# Mutating a minibinder against an acetoin oxidoreductase subunit

A lone tryptophan sat on a helix at this site on acetoin:2,6-dichlorophenolindophenol oxidoreductase subunit beta from Planctomycetota. The site also took in a largely hydrophobic strand and several loops. Nothing was measured in a lab: every structure and outcome was a computational prediction.

Target sequence, possibly a single domain: MVLRTEGGVGRCIAAHHSKSLEPWLVNIPGLYVVMPSTPYDAKGLLKAAIRSDNPVVFIEHKATYGQLGAVPNEDYIIPLGKADVKREGSDVTIVSYSRMAMTALEAAEKLAADGINAEVVDLRTVKPMDIDTVAASVKKTSKLVTLCESFAMCGVGAEITRRVIDYKFSDGKSGFDCLKAAPVNLAAKDVPPPMSEPLENASIPTVDDVVSAVKKMMA

Starting minibinder, 64 residues: GHVIIIHMDDDVTDEEMAEVPSVVIALAQKAIRNRDDDDDEPEIIDIDASNLPHIREIARKNGV

Folding the sequences together gives this model.
């Protein structure tokens, strides 16, 4: 039996660049996708995932295992589909998840030194997505940056932006009406291979990439 | 419910990434098929994406 997936034979996607599974998995009906950025969130979200009627793919990046913080011994549950505003700000909204939420937080610290106060929204659950929290942040800041480790094409960043634009607030305004600048999607570079050889050019966004993009947007 | 935990790292090789998606998709599809079964027990499966023998053992145990 031969399985074929969109975009080529089964080994091509994993061979070249982004090691991100979530853009694939979010397109499977009936499947939830959870990607915590801290041990505290991972513990609470896992308890919700175990109780979920829908199957859950829970993606942990080992780079987040070293995040220190109080993880209480008592039982607690973090609902699936609930984002966390990890840093409050008024100048720009940066939406991310997993280890890129940490990159966003570090970039936000550097931006604050330059007088730019970024709000960092950590999705924590990619599907179902807490678009209410994202939209509320964008209504406040009027500016959106999406930050993903995966490629831009058909990525989570594009979905976040589409959902913001389409969002309808109870006062009749749309997310589109709230934006004062074009959204910026920061994602891994997707360079098609030359005619016969792949290039390993994909790189994930850096702290400096985020800082530069926000400064350009604010200019 | 059914939970598939994937432990990702920066040093996951291309060889490991070639095998992880098919294992995860097969396990997810099995879990989706079984979610309405009243006798279906909760299951947690850990996949270390940087450990090729581990990925292959999970595939073998689950008929992938």
């Amino acid at each position: 039996m031969v399985l074929r997936t969109e975009g080529g034979v089964g080994r091509c996607i994993a061979a070249h660049h982004s090691k991100s599974l979530e853009p694939w998995l979010v397109n499977i009906p009936g499947l939830y996708v959870v990607m915590p950025s801290t041990p505290y969130d991972a513990k609470g979200l896992l308890k919700a995932a175990i109780r979920s009627d829908n199957p859950v793919v829970f993606i942990e990046h080992k780079a987040t295992y070293g995040q220190l913080g109080a993880v209480p011994n008592e039982d607690y549950i973090i609902p699936l589909g609930k984002a966390d505003v990890k840093r409050e700000g008024s100048d720009v909204t940066i939406v991310s998840y997993s280890r890129m939420a940490m990159t966003a937080l570090e970039a936000a610290e550097k931006l604050a030194a330059d007088g730019i106060n970024a709000e960092v929204v950590d999705l924590r659950t990619v599907k179902p997505m807490d678009i209410d929290t994202v939209a509320a942040s964008v209504k406040k800041t009027s500016k959106l940056v999406t930050l993903c480790e995966s490629f831009a094409m058909c990525g989570v960043g594009a979905e976040i932006t589409r959902r913001v634009i389409d969002y309808k607030f109870s006062d009749g305004k749309s997310g589109f009406d709230c934006l004062k600048a074009a959204p910026v999607n920061l994602a891994a570079k997707d360079v098609p291979p030359p005619m016969s050889e792949p290039l390993e050019n994909a790189s994930i966004p850096t702290v400096d990439d985020v800082v530069s993009a926000v400064k350009k947007m604010m200019a | 419910g059914h939970v598939i935990i994937i432990h990702m790292d920066d040093d996951v090789t291309d060889e490991e990434m070639a095998e992880v998606p098919s294992v995860v998709i097969a396990l997810a599809q099995k879990a989706i098929r079984n979610r309405d079964d009243d006798d279906d027990e909760p299951e947690i499966i850990d996949i270390d994406a940087s450990n090729l023998p581990h990925i292959r053992e999970i595939a073998r145990k689950n008929g992938v």

The binder's first strand, His2 to Met8, formed backbone hydrogen bonds along target Val56 to Lys62, while its helix lay across target Leu21, Trp24, Leu25, Ile28 and Leu31. Each variant was made from, and compared with, the template, meaning the best design up to that point.

## 1. R35A

The predicted binding call for R35A was no change, and the template stayed. Binder Arg35, on the helix, had only grazed target Gly30, Asp53, Asn54 and Pro55, and alanine still brushed Asp53 and Pro55. The positive charge apparently added little, despite the nearby aspartate.

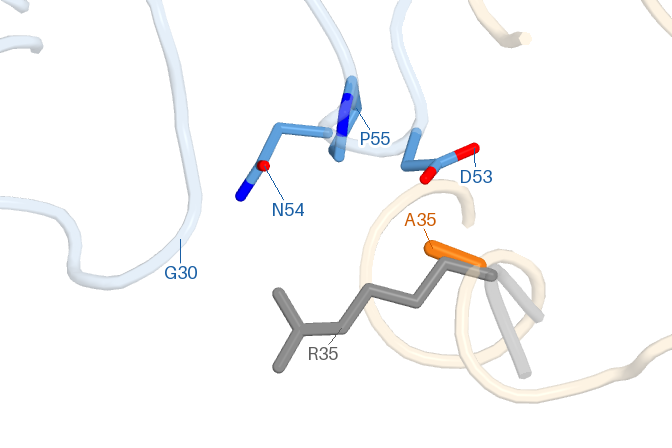
R35A is shown with the old side chain gray, the new one orange, and target Gly30, Asp53, Asn54 and Pro55 blue. Here and below, any dashes link polar atoms that lie close in one sampled model; the text follows the consensus of the predictions, so the two can differ.

## 2. M8S

As a result of M8S, predicted affinity fell, and the mutation was dropped. Binder Met8, ending the first strand, had rested against target Lys19 and His61. Serine kept the backbone bonds to target Glu60 and Lys62 but lost that packing, suggesting that the long nonpolar side chain mattered. A new contact between binder His2 and target Pro55 did not compensate.

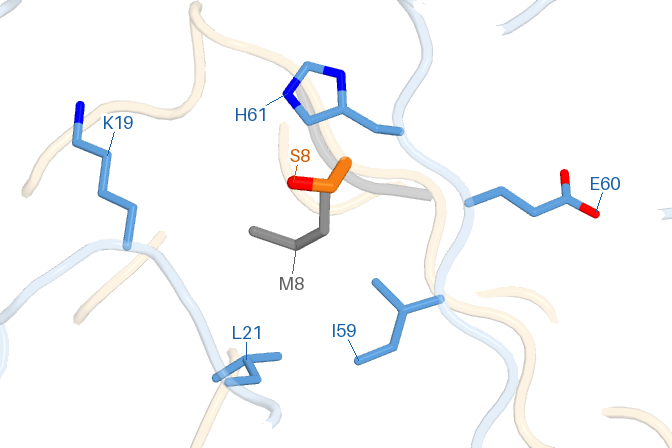
M8S is shown with target Lys19, Leu21, Ile59, Glu60 and His61.

## 3. I5L

The I5L form was predicted to perform better than the template and replaced it. On the binder's first strand, Ile5 had touched target Leu46, whereas leucine lay against target Phe58 and Glu60. Leucine branches farther from the backbone, which may have suited the neighboring strand's surface. Binder Asp9 also gained a salt bridge to target Lys62.

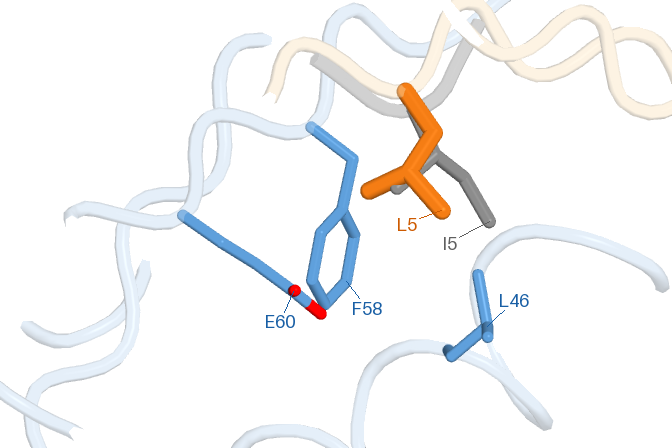
I5L is shown with target Leu46, Phe58 and Glu60.

## 4. V12D

The V12D variant's modelled binding underperformed the template's, so it was set aside. The backbone of binder Val12, in the loop before the helix, had hydrogen-bonded to target Lys19. Aspartate made only slight contact with that lysine despite its opposite charge, and binder Pro21 lost its packing against target Trp24. The mutation may have unsettled the loop.

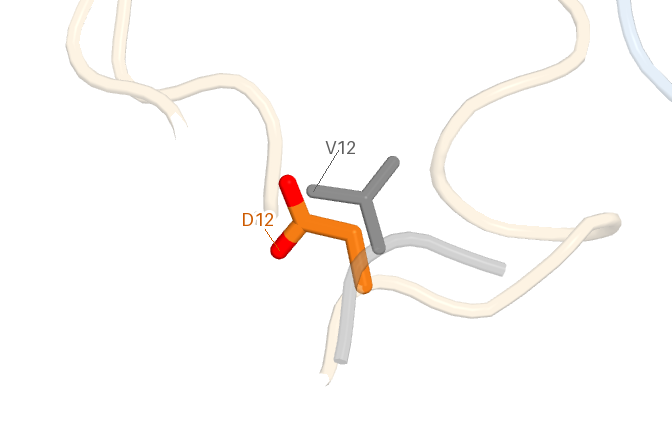
V12D is shown with no target residue near enough to draw.

## 5. I6V+A31M

I6V+A31M was computed to be favorable for binding, and both mutations joined the template. In the binder's strand, Val6 kept its backbone bonds and its contact with target Leu21 but gave up target Val57 and Ile59. On the helix, Met31 met target Pro55 as alanine had. Binder Met8 picked up target Leu21, and binder Ile25 picked up target Ile28. A smaller strand residue may have let its neighbors settle closer, but neither mutation was tested alone.

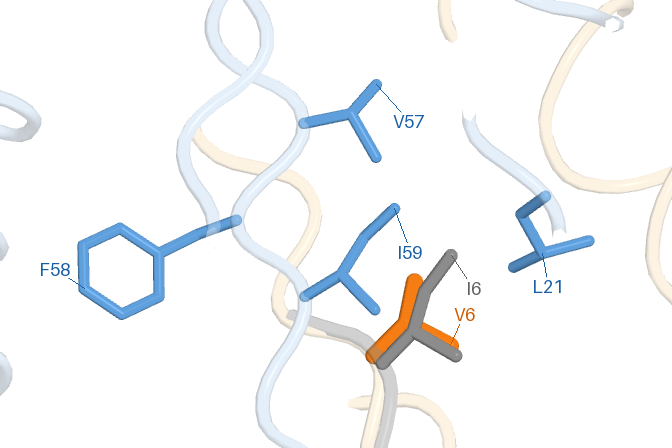
I6V is shown with target Leu21, Val57, Phe58 and Ile59.

## 6. D9Q+I32M

The binder bearing D9Q+I32M was predicted to engage the target less tightly than the template, and was not kept. At binder loop position 9, glutamine replaced the salt bridge to target Lys62 with a hydrogen bond. On the helix, Met32 retained target Gly30 and Pro55 and added Ile28. Either the lost charge or the longer helix side chain could have been responsible.

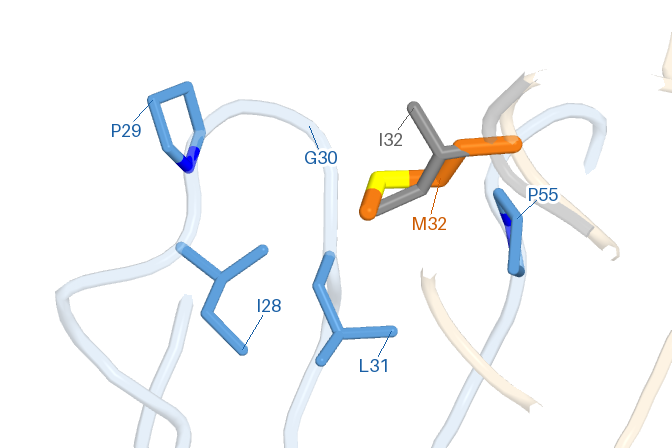
I32M is shown with target Ile28, Pro29, Gly30, Leu31 and Pro55.

## 7. H2Q

For H2Q, the computed binding call was no change, and the template kept histidine. Both residues, at the start of the binder's strand, bonded to target Val56 backbone to backbone, which probably explains why the side chain mattered little.

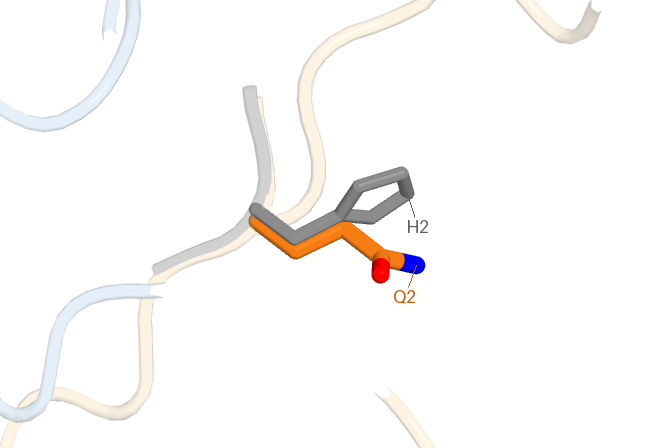
H2Q is shown with no target residue within drawing range.

## 8. A28T

With A28T, some predicted affinity was lost, and alanine stayed. Binder Ala28, on the helix, had nestled against target Leu31. Threonine reached target Ile28 as well, but binder Ile32 lost contact with target Gly30. The larger side chain may have propped this part of the helix away from the target's loop.

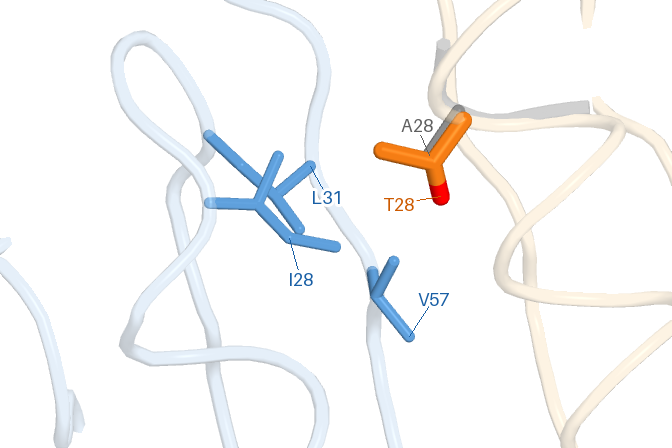
A28T is shown with target Ile28, Leu31 and Val57.

## 9. I44V

The I44V form was modelled as performing on a par with the template and was not adopted. From the binder's second strand, valine reached target Ile50 just as isoleucine had, so the extra carbon seemed dispensable.

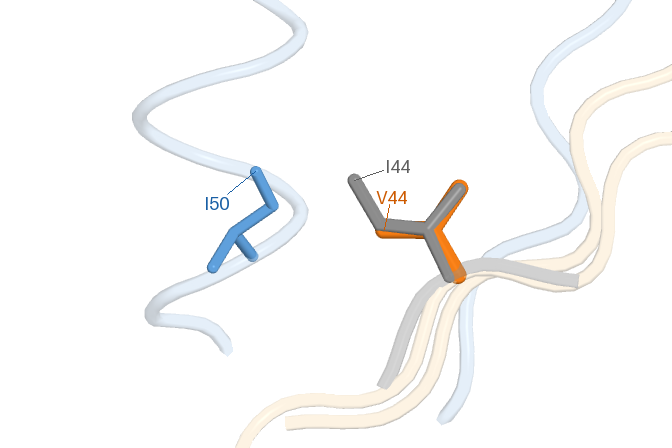
I44V is shown with target Ile50.

## 10. A28L

The A28L variant's predicted binding fell far short of the template's, and it was discarded. Leucine kept the helix's contact with target Leu31 and added Val57. Farther off, binder Met8 lost target Leu21, binder Asp9 lost its salt bridge, and binder Asp10 traded a backbone hydrogen bond to target Lys19 for a hydrogen bond to His61. Together with A28T, this suggested a tight space where added bulk disturbed the wider interface.

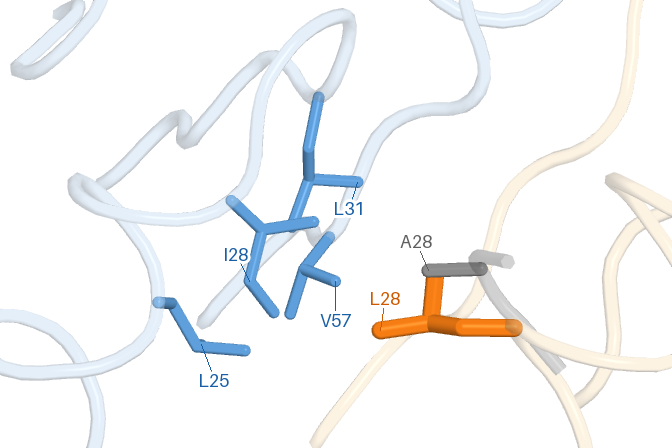
A28L is shown with target Leu25, Ile28, Leu31 and Val57.

## 11. D9K

D9K was predicted to be unfavorable for binding, so aspartate remained. The new lysine in the binder's loop still lay against target Lys62, but the salt bridges to that residue from binder positions 9 and 48 both disappeared. Binder Asp10 no longer sat near the like charge of target Glu149, yet this did not offset the loss. A preference for negative charge beside target Lys62 would fit both this variant and D9Q+I32M.

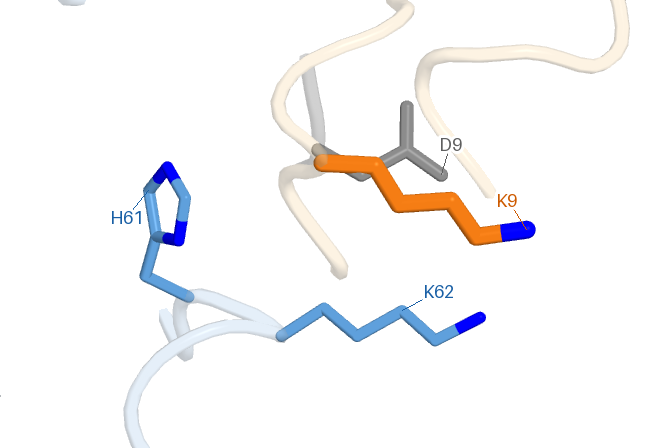
D9K is shown with target His61 and Lys62.

## 12. I4K

The binder bearing I4K was expected to engage the target far less tightly than the template, and was rejected. Binder Ile4, in mid-strand, had leaned on target Val57 between backbone bonds to Val56 and Phe58. The variant could not be placed reliably, leaving its contacts unknown. Burying a charge against this hydrophobic strand was probably costly.

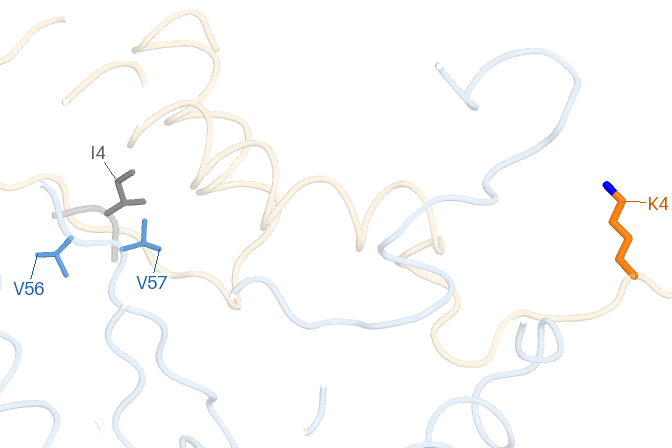
I4K is shown laid onto the earlier design's pose, with target Val56 and Val57.

## 13. I4L+V6M

The predicted binding call for I4L+V6M was a large loss, and neither mutation was kept. Both strand residues held their backbone bonds, Leu4 still touched target Val57, and Met6 reached target Ile59 as well as Leu21. However, binder Met8 and Val20 lost target Leu21, and binder Val24 lost target Val57. The reshaped side chains may have crowded out their neighbors, though their separate effects were unknown.

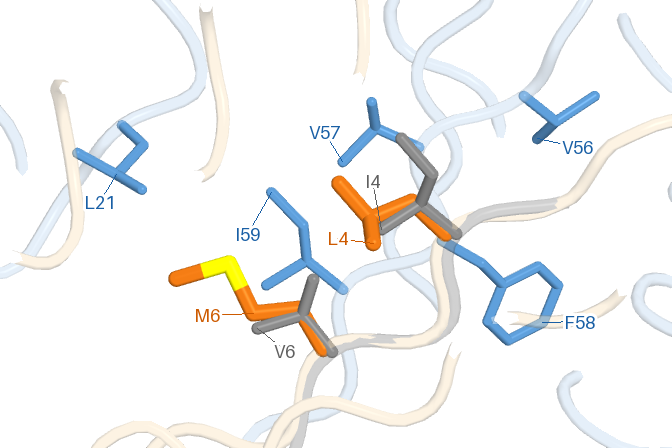
I4L+V6M is shown with target Leu21, Val56, Val57, Phe58 and Ile59.

## 14. P21R

As a result of P21R, predicted affinity was gained, and the variant became the template. Like proline, arginine on the binder's helix lay against target Leu21 and Trp24. Binder Met17 gained target Ser20 and Leu21, and binder Asp10 hydrogen-bonded to target His61. In exchange, binder Asp9 lost its salt bridge, binder Val20 lost target Leu21, and binder Ile25 lost target Trp24. Arginine can stack on a tryptophan ring, and removing proline can relax a helix; either might have helped.

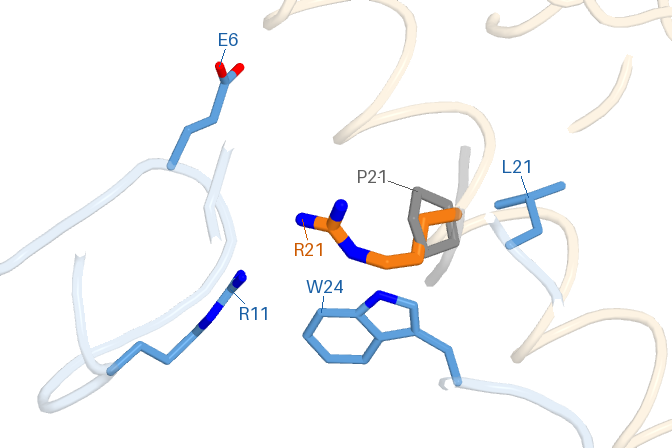
P21R is shown with target Glu6, Arg11, Leu21 and Trp24.

## 15. I4V+V24P

The I4V+V24P form was predicted to perform far worse than the template and was dropped. Binder Val4 kept its strand pairing but no longer reached target Val57, and binder Pro24 lost valine's hold on target Leu25 and Val57. The binder shifted, and its Met17 left target Ser20 and Leu21, although its Asp9 regained the salt bridge. A shortened strand side chain, a proline distorting the helix, or both could explain the loss.

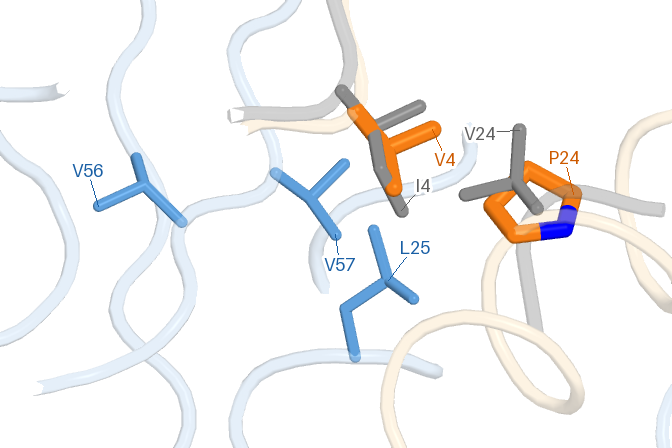
I4V+V24P is shown with target Leu25, Val56 and Val57.

## 16. D38Y

The D38Y variant's computed binding paralleled the template's, and it was not carried forward. Neither residue at this binder loop position made lasting contact with the target, which likely explains why so large a chemical change was tolerated.

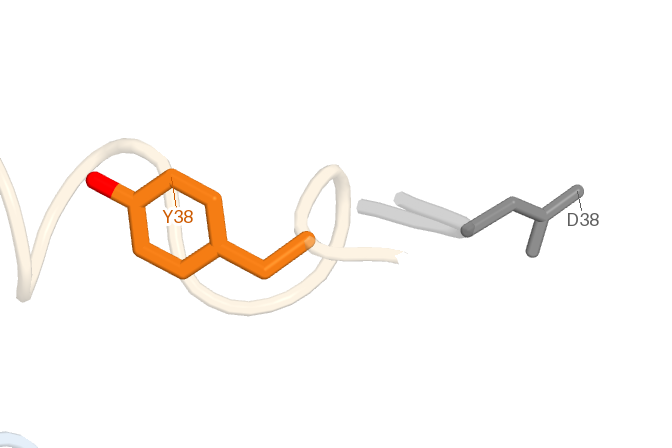
D38Y is shown with the old binder laid onto the new pose and no target residue close enough to draw.

## 17. V24T

V24T was predicted to be neutral for binding, and the template kept valine. Threonine preserved the binder helix's contacts with target Leu25 and Val57. It has nearly the same branched shape as valine, suggesting that fit mattered more here than strict hydrophobicity.

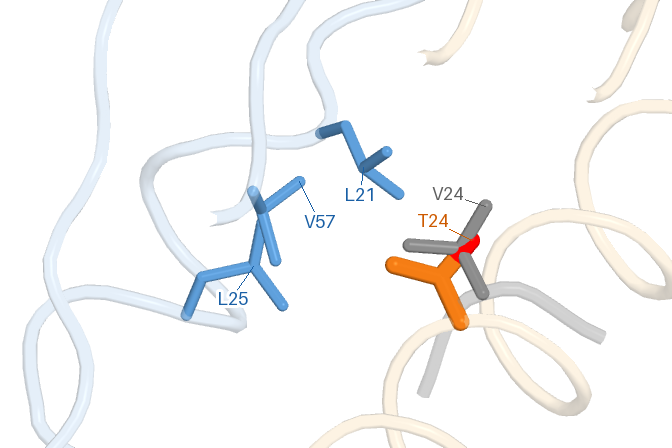
V24T is shown with target Leu21, Leu25 and Val57.

## 18. I4W

The binder bearing I4W was modelled as engaging the target far less tightly than the template, and was discarded. Tryptophan kept the strand's backbone bonds but lost the packing against target Val57, and binder Met17 lost target Ser20. New contacts from binder Asp9, Ile25 and Ile32 to target Lys62, Trp24 and Leu31, respectively, did not compensate. The position appeared to require isoleucine's size and shape as well as its nonpolar character.

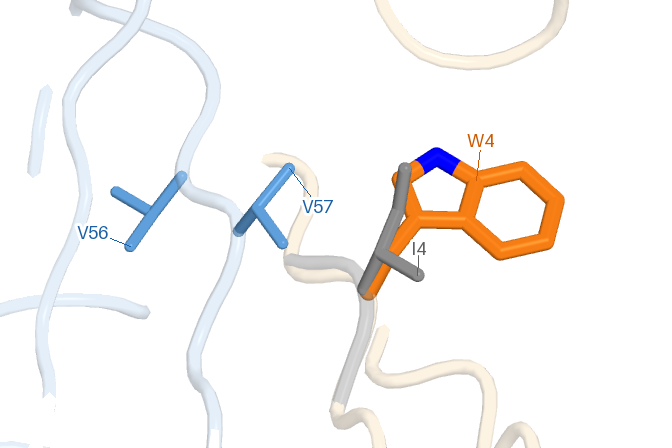
I4W is shown with target Val56 and Val57.

## The resulting design

The best design was variant 14, carrying I5L+I6V+P21R+A31M. It was predicted to bind far better than the starting design, with a confidently modelled interface.

Final sequence: GHVILVHMDDDVTDEEMAEVRSVVIALAQKMIRNRDDDDDEPEIIDIDASNLPHIREIARKNGV

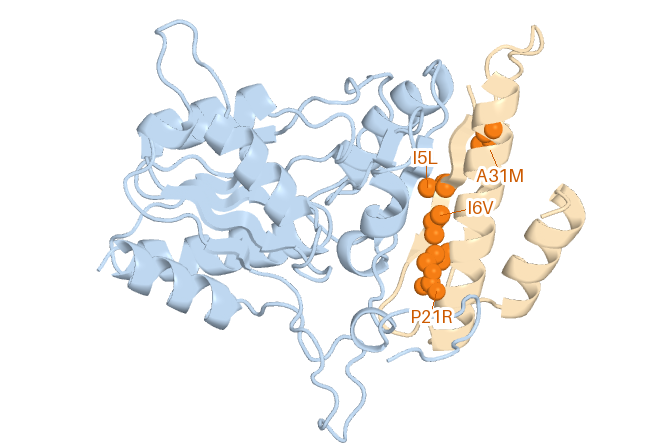
The whole final complex is shown with the target pale blue, the binder pale orange, and side chains that differ from the start as orange spheres.

## What this target wants from a binder

The predictions favored a binder strand paired along target Val56 to Lys62 and carrying closely fitted nonpolar side chains. That meant isoleucine at position 4 against target Val57, leucine at 5 against target Phe58 and Glu60, and methionine at 8 reaching target Lys19 and His61. Binder Val6 and Met31 were favored as a pair, with their separate contributions unresolved.

On the binder's helix, they favored arginine at 21 beside target Trp24, a small branched residue such as valine or threonine at 24, and alanine at 28 against target Leu31. Aspartate was preferred at binder position 9 near target Lys62, although its salt bridge was absent from the best design. Binder positions 2, 35, 38 and 44 each tolerated the one mutation tried.

The predictions argued most strongly against replacing binder Ile4, since every variant that did so fared far worse, though two carried a second mutation. They also disfavored bulk at binder position 28, serine at 8, lysine at 9 and aspartate at 12. Methionine at 6 and proline at 24 remained suspect but were never tested alone. Several poorer variants kept their backbone pairing or even added contacts, so the fit of strand and helix together appeared to matter more than any single new contact.